Antibody Fv variants against Staphylococcus aureus heme oxygenase 1

The target is heme oxygenase (staphylobilin-producing) 1, a heme-degrading enzyme from Staphylococcus aureus. The site spans several strands, neighbouring helices and a long loop with an acidic stretch.

Target sequence: MKFMAENRLTLTKGTAKDIIERFYTRHGIETLEGFDGMFVTQTLEQEDFDEVKILTVWKSKQAFTDWLKSDVFKAAHKHVRSKNEDESSPIINNKVITYDIGYSYMK

Starting Fv: VH: EVQLVQSGAEVKKPGASVKVSCKASGYIFTNKQMHWVRQAPGQGLEWIGYILLALRIITYRRKFQGRVTMTADTSTSTVYMELSSLRSEDTAVYYCARSSVGFVIRVIDYWGQGTLVTVSS VL: DVQVTQSPSSLSASVGDRVTITCRSSQSNRNSSELPSISWYLHKPGKAPQLLIYEVQIRASGVPDRFSGSGSGTDFTLTISSLQPEDFATYYCQQSLDGLYTFGQGTKVEIK

Co-folded model of the target and the binder:
Amino acid sequence: MKFMAENRLTLTKGTAKDIIERFYTRHGIETLEGFDGMFVTQTLEQEDFDEVKILTVWKSKQAFTDWLKSDVFKAAHKHVRSKNEDESSPIINNKVITYDIGYSYMK
Amino acid sequence: EVQLVQSGAEVKKPGASVKVSCKASGYIFTNKQMHWVRQAPGQGLEWIGYILLALRIITYRRKFQGRVTMTADTSTSTVYMELSSLRSEDTAVYYCARSSVGFVIRVIDYWGQGTLVTVSS
Amino acid sequence: DVQVTQSPSSLSASVGDRVTITCRSSQSNRNSSELPSISWYLHKPGKAPQLLIYEVQIRASGVPDRFSGSGSGTDFTLTISSLQPEDFATYYCQQSLDGLYTFGQGTKVEIK
């Protein structure tokens, strides 16, 4: 069964556009066999913070799990602790939600 | 250099309150989350709660709701934890700990030195 | 409340031994679809806890190669491939799920 993961980001107000633009370059996820696509959305009508949801579609849950174990994933995330501690970070919080895809259609 | 420096040891009687401070330096204070974790003698680590500093959103472990209050002073980059109605079972070392957040990552990466709170009757 | 259970509670080992510690996620509420975040810590008396592994398998900066993490679903492991004298300590798994952070009860690794 096809699978979707949602990475829900809580961001400093006014920073969603900058975060979305980082995904214009796919950083190697597109090379993974089980990866089927992605959507990067900004939640409407937020007042105190911005919210971005990164939705990835996979051929299976195992394909998503394999990505989390991959060198692609590790390379993209090794900077979390190496960032300049004096610079502002827009990411306040995250939450990863998972779904089985029961039906999809794109025209 | 990231540092979390806590206030000194406290001795309290049952029924009293204690307020422990944790001063952060070496990073942008509001970029991170701050946790409180304790360890009673002979026991494991026990999470108390955290504050999401950018939004001032606080989550307590249910066991402590009603007895714990977390506050922050951004002008001094300091987080406080106050525990009320103290009992002898509250004797523990209390740690503040910072967490970092990335796209899919949540990790507690730096810890304070700990504050011993002793509750004796 | 979400809980994590470690196994074993304690073990005795010699320098050079391979040590495996397990952590099982036990959820009292099955309505959550959030993925757990799993970390491992080393703790010695009189010192603050030290991060070893985060997000199941990512080794923290400066942590030796002998430490590795693995697992999925509800079952996770920390492996020390060849125990060293400085590795005698208490080890904790820690789960982040549903806005809650939970530590396992700890595994004390003692010299044989």
């Amino acid at each position: 069964m096809k699978f979707m993961a949602e990475n829900r980001l809580t961001l400093t107000k006014g920073t969603a556009k900058d975060i979305i633009e980082r995904f214009y370059t796919r950083h190697g996820i597109e090379t993974l066999e089980g990866f089927d696509g992605m959507f990067v959305t900004q939640t409407l009508e937020q007042e105190d913070f911005d919210e971005v949801k990164i939705l990835t579609v996979w051929k299976s849950k195992q394909a998503f799990t394999d990505w989390l174990k991959s060198d692609v994933f590790k390379a993209a995330h090794k900077h979390v602790r190496s960032k300049n501690e004096d610079e502002s970070s827009p990411i306040i919080n995250n939450k990863v939600i998972t779904y089985d895809i029961g039906y999809s259609y794109m025209k | 250099e990231v540092q979390l420096v806590q206030s000194g040891a406290e001795v309290k009687k049952p029924g009293a309150s204690v307020k422990v401070s944790c001063k952060a330096s070496g990073y942008i204070f509001t970029n991170k989350q701050m946790h409180w974790v304790r360890q009673a003698p002979g026991q494991g680590l026990e999470w108390i709660g955290y504050i999401l500093l950018a939004l001032r959103i606080i989550t307590y472990r249910r066991k402590f709701q009603g007895r714990v209050t977390m506050t922050a002073d951004t002008s001094t980059s300091t987080v406080y934890m106050e525990l009320s109605s103290l009992r002898s079972e509250d004797t523990a070392v209390y740690y503040c700990a910072r967490s970092s957040v990335g796209f899919v990552i949540r990790v507690i990466d730096y810890w304070g030195q700990g504050t011993l709170v002793t509750v004796s009757s | 409340d979400v809980q994590v259970t470690q196994s074993p509670s304690s073990l005795s080992a010699s320098v050079g031994d391979r040590v495996t510690i397990t952590c099982r996620s036990s959820q009292s509420n099955r309505n959550s679809s959030e993925l757990p975040s799993i970390s491992w810590y080393l703790h010695k008396p009189g010192k603050a806890p030290q991060l070893l592994i985060y997000e199941v398998q990512i080794r923290a900066s400066g942590v030796p190669d002998r430490f590795s993490g693995s697992g999925s679903g509800t079952d996770f492991t920390l492996t020390i491939s060849s125990l060293q004298p400085e590795d005698f300590a208490t080890y904790y798994c820690q789960q982040s799920l549903d806005g809650l952070y939970t530590f396992g009860q700890g595994t004390k690794v003692e010299i044989k």

Binder residues carry the prefix H: for the heavy chain or L: for the light chain, and residues without a prefix belong to the target. Numbering is sequential along each chain and follows no antibody scheme. All structures and outcomes here come from computation, not from measurement. Each variant is made from and compared with the baseline, the best design so far.

Variant 1. With V to S at position H:101 and Q to F at position L:57, predicted binding comes out about equal to that of the starting design. Valine rests against I91, N93 and N94, whereas serine leaves I91 and hydrogen bonds to the asparagines. Phenylalanine gives up glutamine's hydrogen bonds to the L68 and K69 backbone and lies against T65 and K69. The pose shifts, and gains and losses may cancel. Neither replacement is kept.

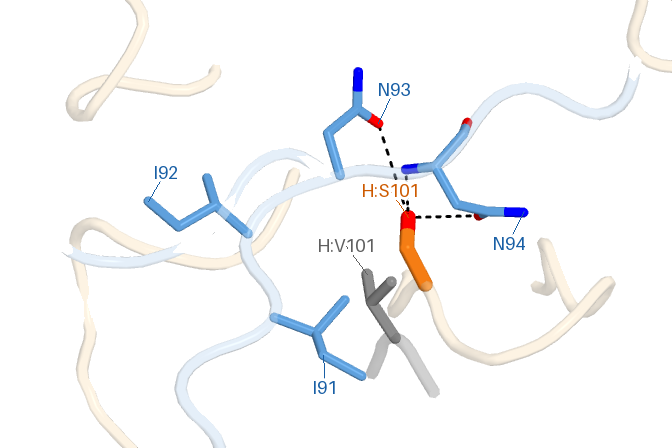
V to S at position H:101 beside I91, I92, N93 and N94, with the old side chain gray, the new one orange and target residues blue. Only one of the repeated predictions is pictured each time, with dashes for its possible hydrogen bonds; the description keeps to bonds found in a majority of the models.

Variant 2. The replacement is N to L at position H:31; predicted binding is slightly enhanced. In CDR-H1, asparagine hydrogen bonds to the E87 backbone and touches S88 and S89. Leucine instead meets T12 and I92, a strand surface suited to a nonpolar side chain. The gain may be small because polar contacts are lost, including the salt bridge from H:R98 to E85. This becomes the baseline.

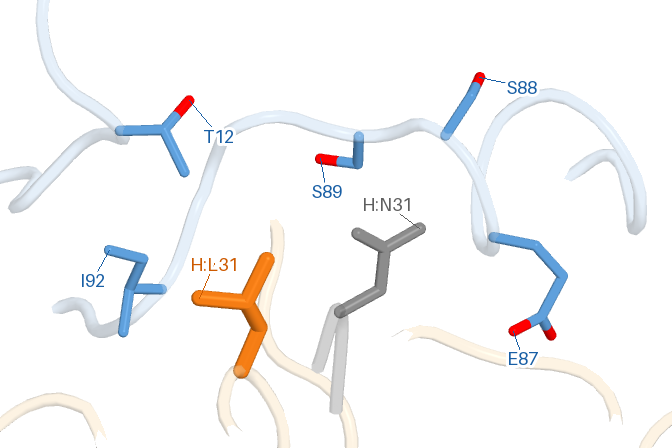
N to L at position H:31, with T12, E87, S88, S89 and I92.

Variant 3. Under Q to Y at position L:57, modelled binding is essentially unaffected. Tyrosine keeps contact with K69 but loses K74 and the hydrogen bonds to the L68 and K69 backbone. This suggests that those bonds from CDR-L2 add little, or that new contacts elsewhere compensate. The baseline stays.

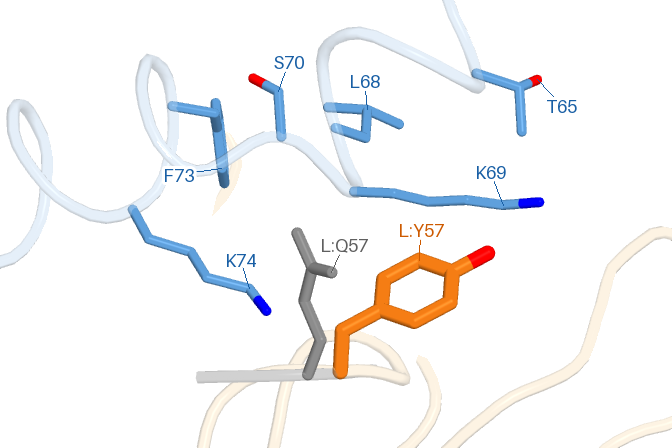
Q to Y at position L:57, with T65, L68, K69 and K74.

Variant 4. Think of D to A at position H:109 as an upgrade to predicted binding. The CDR-H3 aspartate forms a salt bridge with R81 but also sits near the negative charge of D86. Alanine makes no lasting target contact in this model, and its neighbour H:Y110 gains a hydrogen bond to D86. Relief of charge repulsion plausibly outweighs the lost salt bridge. The replacement is carried forward.

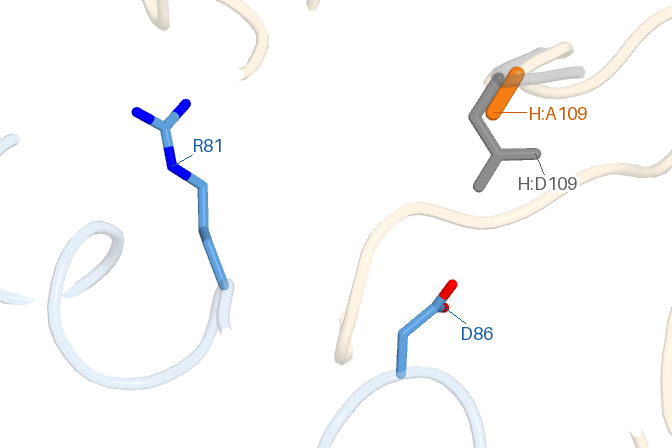
D to A at position H:109, with R81 and D86.

Variant 5. Engineered into the baseline, L to Y at position H:31 and S to Y at position H:100 roughly preserve predicted binding. H:Y31 covers T12 and I92 as leucine does. H:S100 only grazes D86, while tyrosine there reaches V80, R81 and D86 and hydrogen bonds to R81. The light chain loses contacts with F73 and K74, which may offset the additions. The pair is not kept.

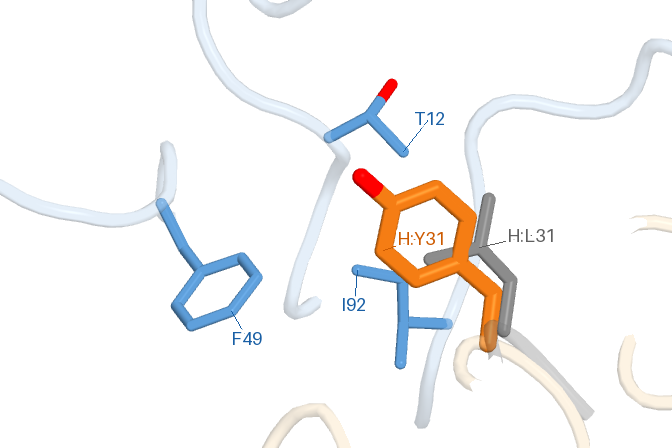
L to Y at position H:31, with T12, F49 and I92.

Variant 6. With Q to W at position L:57, computed binding comes out weaker than for the baseline. Tryptophan still touches K69 and K74, but lies against L68 instead of hydrogen bonding to its backbone. The pose shifts, and H:R98 and H:Y110 lose their bonds to D86. Since tyrosine is tolerated here, the larger ring is a likelier cause than the loss of glutamine. The baseline is unchanged.

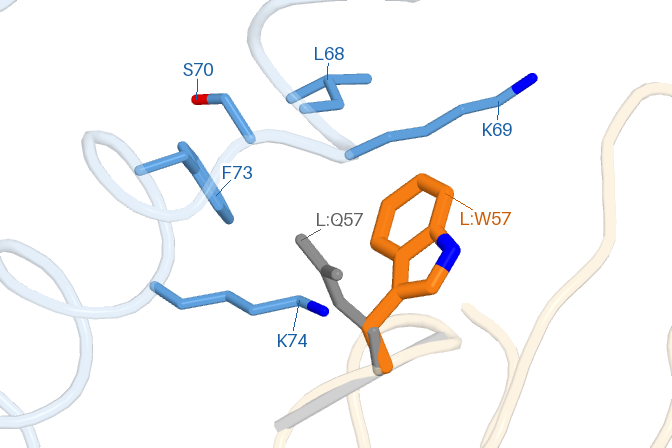
Q to W at position L:57, with L68, K69, F73 and K74.

Variant 7. The replacements are K to R at position H:32 and Q to F at position L:57; predicted binding is enhanced. Lysine hydrogen bonds to the D86 backbone, whereas arginine bonds to the backbone of E87, S89 and I91. Its broad guanidinium group is well suited to bridging carbonyls along a loop. Phenylalanine rests on L68 and K69 without glutamine's hydrogen bond, and the H:R98 salt bridge moves from D86 to E87. This comparison alone cannot divide the credit. Both replacements enter the baseline.

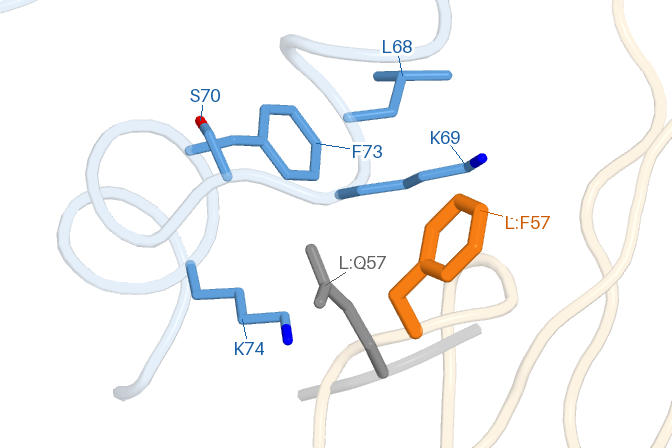
Q to F at position L:57, with L68, K69, F73 and K74.

Variant 8. Under R to H at position H:32, modelled binding is worse. The backbone bonds to E87, S89 and I91 disappear, and histidine finds no stable partner on the target. H:R98 also loses its salt bridge to E87. Shorter and mostly uncharged, histidine probably cannot span the loop as arginine does. Arginine stays.

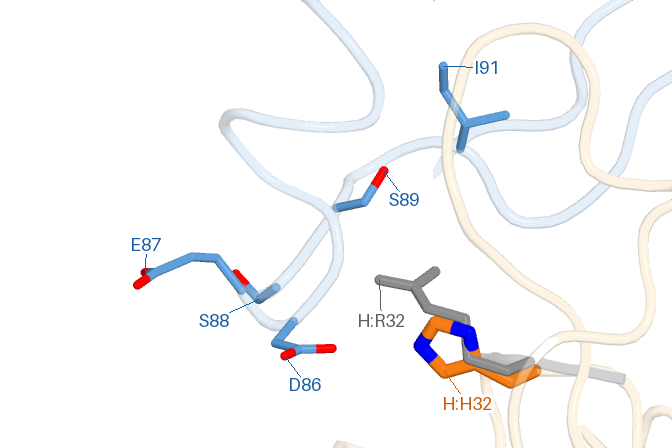
R to H at position H:32, with D86, E87, S89 and I91.

Variant 9. Think of F to I at position H:103 as neutral for predicted binding. Phenylalanine sits in a hydrophobic pocket lined by L9, F23, I54 and I91, while its backbone hydrogen bonds to N7 and N94. Isoleucine touches H77 instead. New contacts from H:V104 to H79 and from H:I105 to I91 and I92 may compensate, although they do not fully explain why leaving the pocket costs so little. The baseline keeps phenylalanine.

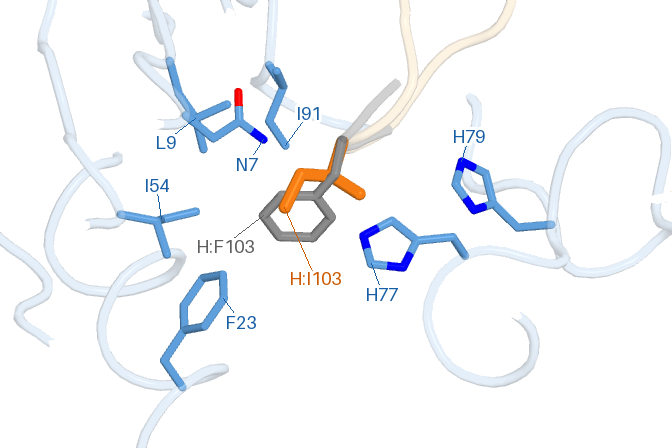
F to I at position H:103, with L9, F23, I54, H77 and I91.

Variant 10. Built into the baseline, F to T at position H:103 is predicted to leave binding about the same. Threonine also gives up the pocket contacts, and it hydrogen bonds to H77 while H:V104 picks up H79 and V80. As with isoleucine, CDR-H3 seems able to settle into another arrangement of similar worth. The replacement is not adopted.

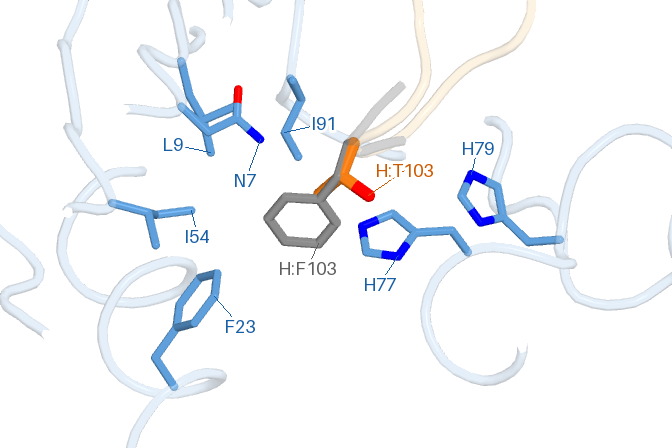
F to T at position H:103, with L9, F23, I54, H77 and H79.

Variant 11. With L to F at position H:52, predicted binding comes out weaker than for the baseline. The ring keeps leucine's contact with I92 and adds N93. However, its CDR-H2 neighbours H:A54 and H:L55 lose I92 and T10 respectively, and H:R32 loses its bond to the E87 backbone. The extra bulk appears to displace the surrounding residues. Leucine stays.

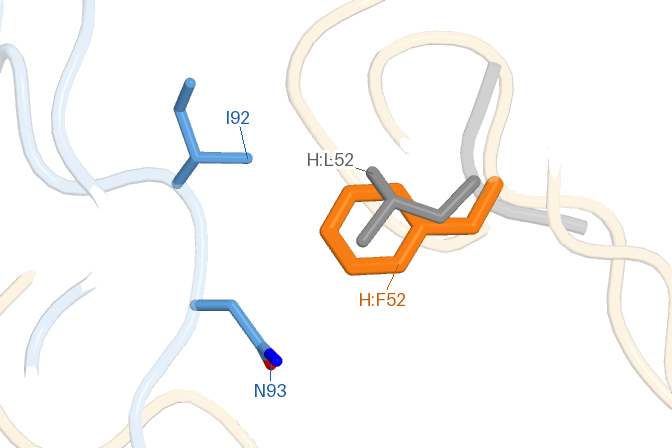
L to F at position H:52, with I92 and N93.

Variant 12. The replacement is I to M at position L:58; computed binding is roughly preserved. Isoleucine touches F73 and H77, while methionine touches F73 and K74. Either nonpolar side chain apparently serves to cover F73 on this helix. The baseline does not change.

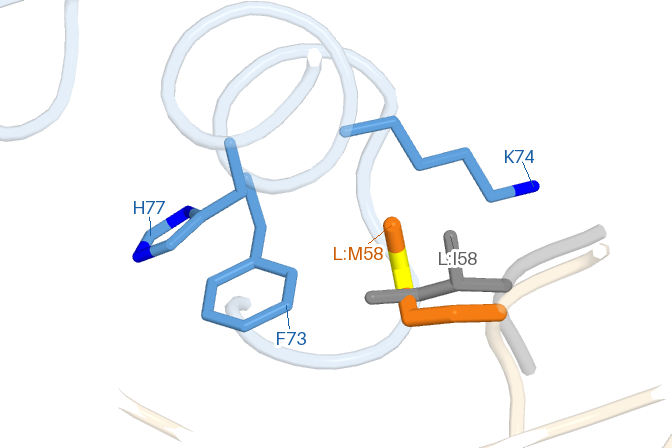
I to M at position L:58, with F73, K74 and H77.

Variant 13. Under Y to N at position H:110, predicted binding is probably worse. Tyrosine both lies against E85 and hydrogen bonds to it, whereas asparagine has no consistent contact with the target. Asparagine can form hydrogen bonds too, so any loss may reflect its shorter reach and smaller surface. Tyrosine is retained.

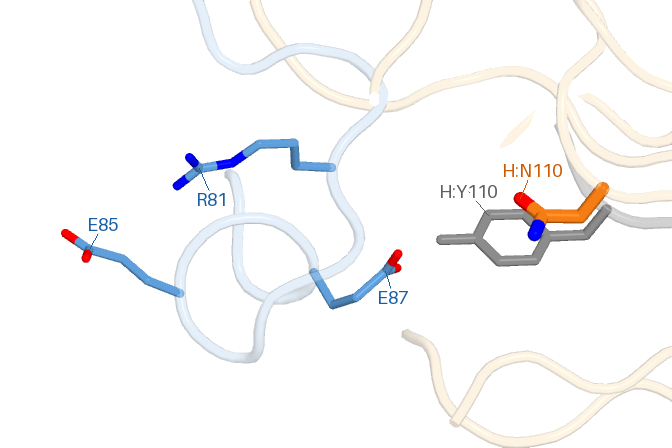
Y to N at position H:110, with R81, E85 and E87.

Variant 14. Think of E to H at position L:34 as a neutral replacement for modelled binding. The CDR-L1 glutamate leans on K95 without forming a salt bridge, and histidine leans on I97 instead. The negative charge therefore seems to contribute little, despite the nearby lysine. The variant is set aside.

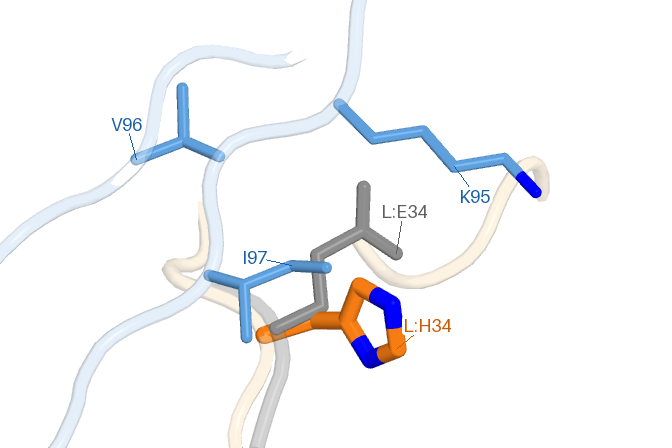
E to H at position L:34, with K95, V96 and I97.

Variant 15. Engineered into the baseline, R to K at position H:32 loosens predicted binding. Lysine keeps the positive charge but only brushes D86, and the backbone bonds to E87, S89 and I91 are gone. Because L:F57 is still present, this reversal isolates arginine as a contributor to the gain in variant 7. Together with the histidine result, it suggests that guanidinium geometry matters beyond charge alone. Arginine stays.

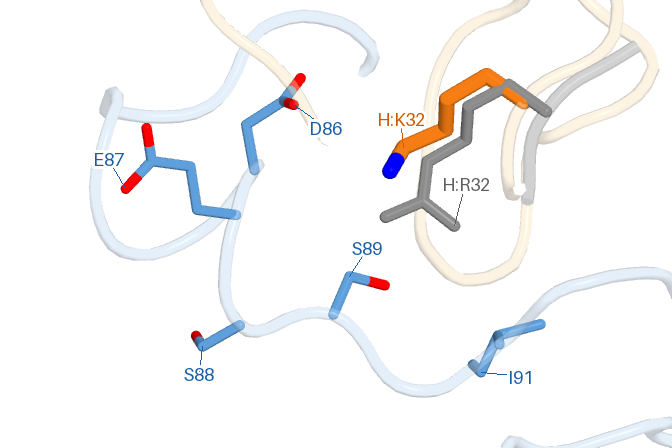
R to K at position H:32, with D86, E87, S89 and I91.

Variant 16. With E to T at position L:34, expected binding comes out about level with the baseline. Threonine touches K95 as glutamate does, though it is smaller and uncharged. This agrees with variant 14 in pointing to a tolerant position. Glutamate remains.

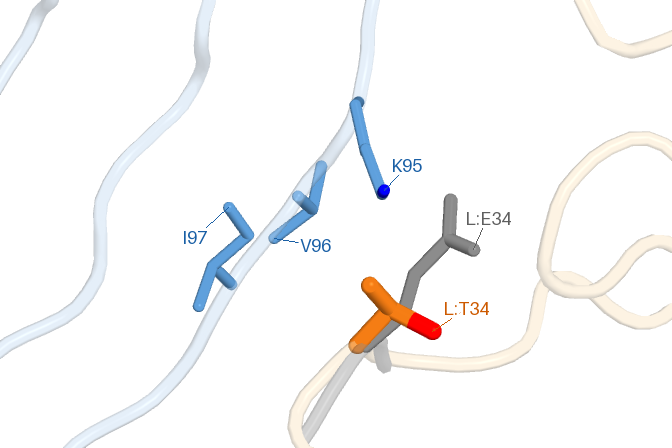
E to T at position L:34, with K95, V96 and I97.

Variant 17. The replacements are A to Y at position H:109 and Y to S at position L:54; predicted binding is largely preserved. In the current baseline, H:A109 touches R81 and bonds to it through its own backbone, while the framework residue L:Y54 bonds to the H77 backbone and covers V80. Afterwards, H:Y109 covers V80 and L:S54 hydrogen bonds to H79. One tyrosine may be standing in for the other. Neither replacement is carried forward.

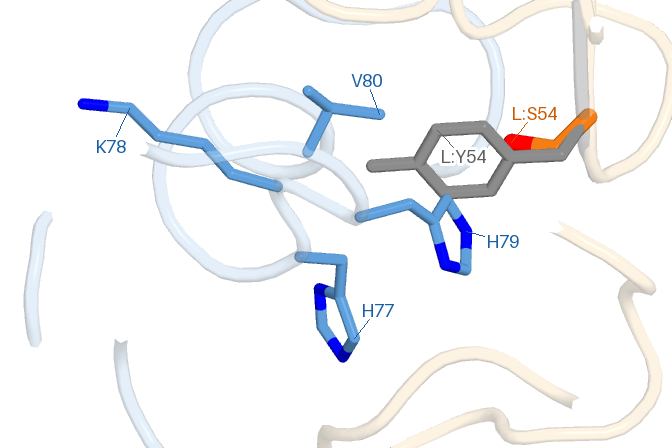
Y to S at position L:54, with H77, K78, H79 and V80.

Variant 18. Under S to Y at position H:100 and Y to L at position L:54, computed binding is about the same. Both positions stay in contact with V80. The new tyrosine also reaches E85, while leucine lacks the hydroxyl needed to bond to the H77 backbone. Added packing and a salt bridge from H:R32 to E87 may balance the hydrogen bonds lost here and along CDR-H3. The baseline stands.

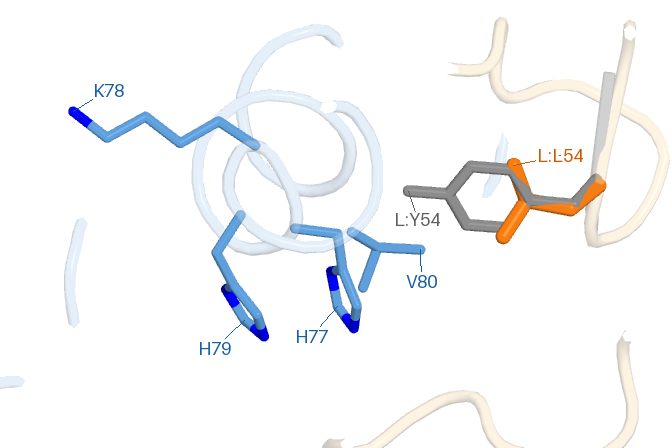
Y to L at position L:54, with H77, K78, H79 and V80.

The best design overall is variant 7, which is predicted to bind far better than the start and has a confidently modelled interface. It carries N to L at position H:31, K to R at position H:32, D to A at position H:109 and Q to F at position L:57.

Final Fv: VH: EVQLVQSGAEVKKPGASVKVSCKASGYIFTLRQMHWVRQAPGQGLEWIGYILLALRIITYRRKFQGRVTMTADTSTSTVYMELSSLRSEDTAVYYCARSSVGFVIRVIAYWGQGTLVTVSS VL: DVQVTQSPSSLSASVGDRVTITCRSSQSNRNSSELPSISWYLHKPGKAPQLLIYEVFIRASGVPDRFSGSGSGTDFTLTISSLQPEDFATYYCQQSLDGLYTFGQGTKVEIK

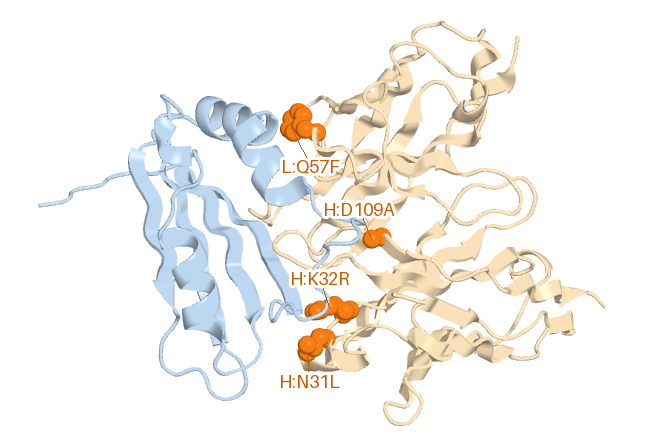
The whole final complex, with the target pale blue, the binder pale orange and the side chains that differ from the start as orange spheres.

The predictions favor a binder that holds the target loop from E85 to I91 through polar contacts. The clearest preference is arginine at H:32, bonding to the loop backbone. H:R98 pairs with E87, and tyrosine at H:110 probably helps by reaching E85. At H:109, uncharged alanine is preferred to aspartate. Next to the loop, the predictions favor nonpolar cover over I92, with leucine at H:52 and, by a slight margin over asparagine, at H:31.

The rest of the tested interface is more permissive. H:103 accepts isoleucine or threonine even though phenylalanine occupies a pocket, L:34 needs no negative charge, and L:58 takes isoleucine or methionine. L:57 tolerates glutamine, tyrosine or phenylalanine, with no separate benefit shown for phenylalanine. The models argue against lysine or histidine at H:32, an acidic side chain close to D86, phenylalanine at H:52, tryptophan at L:57 and, less certainly, asparagine at H:110.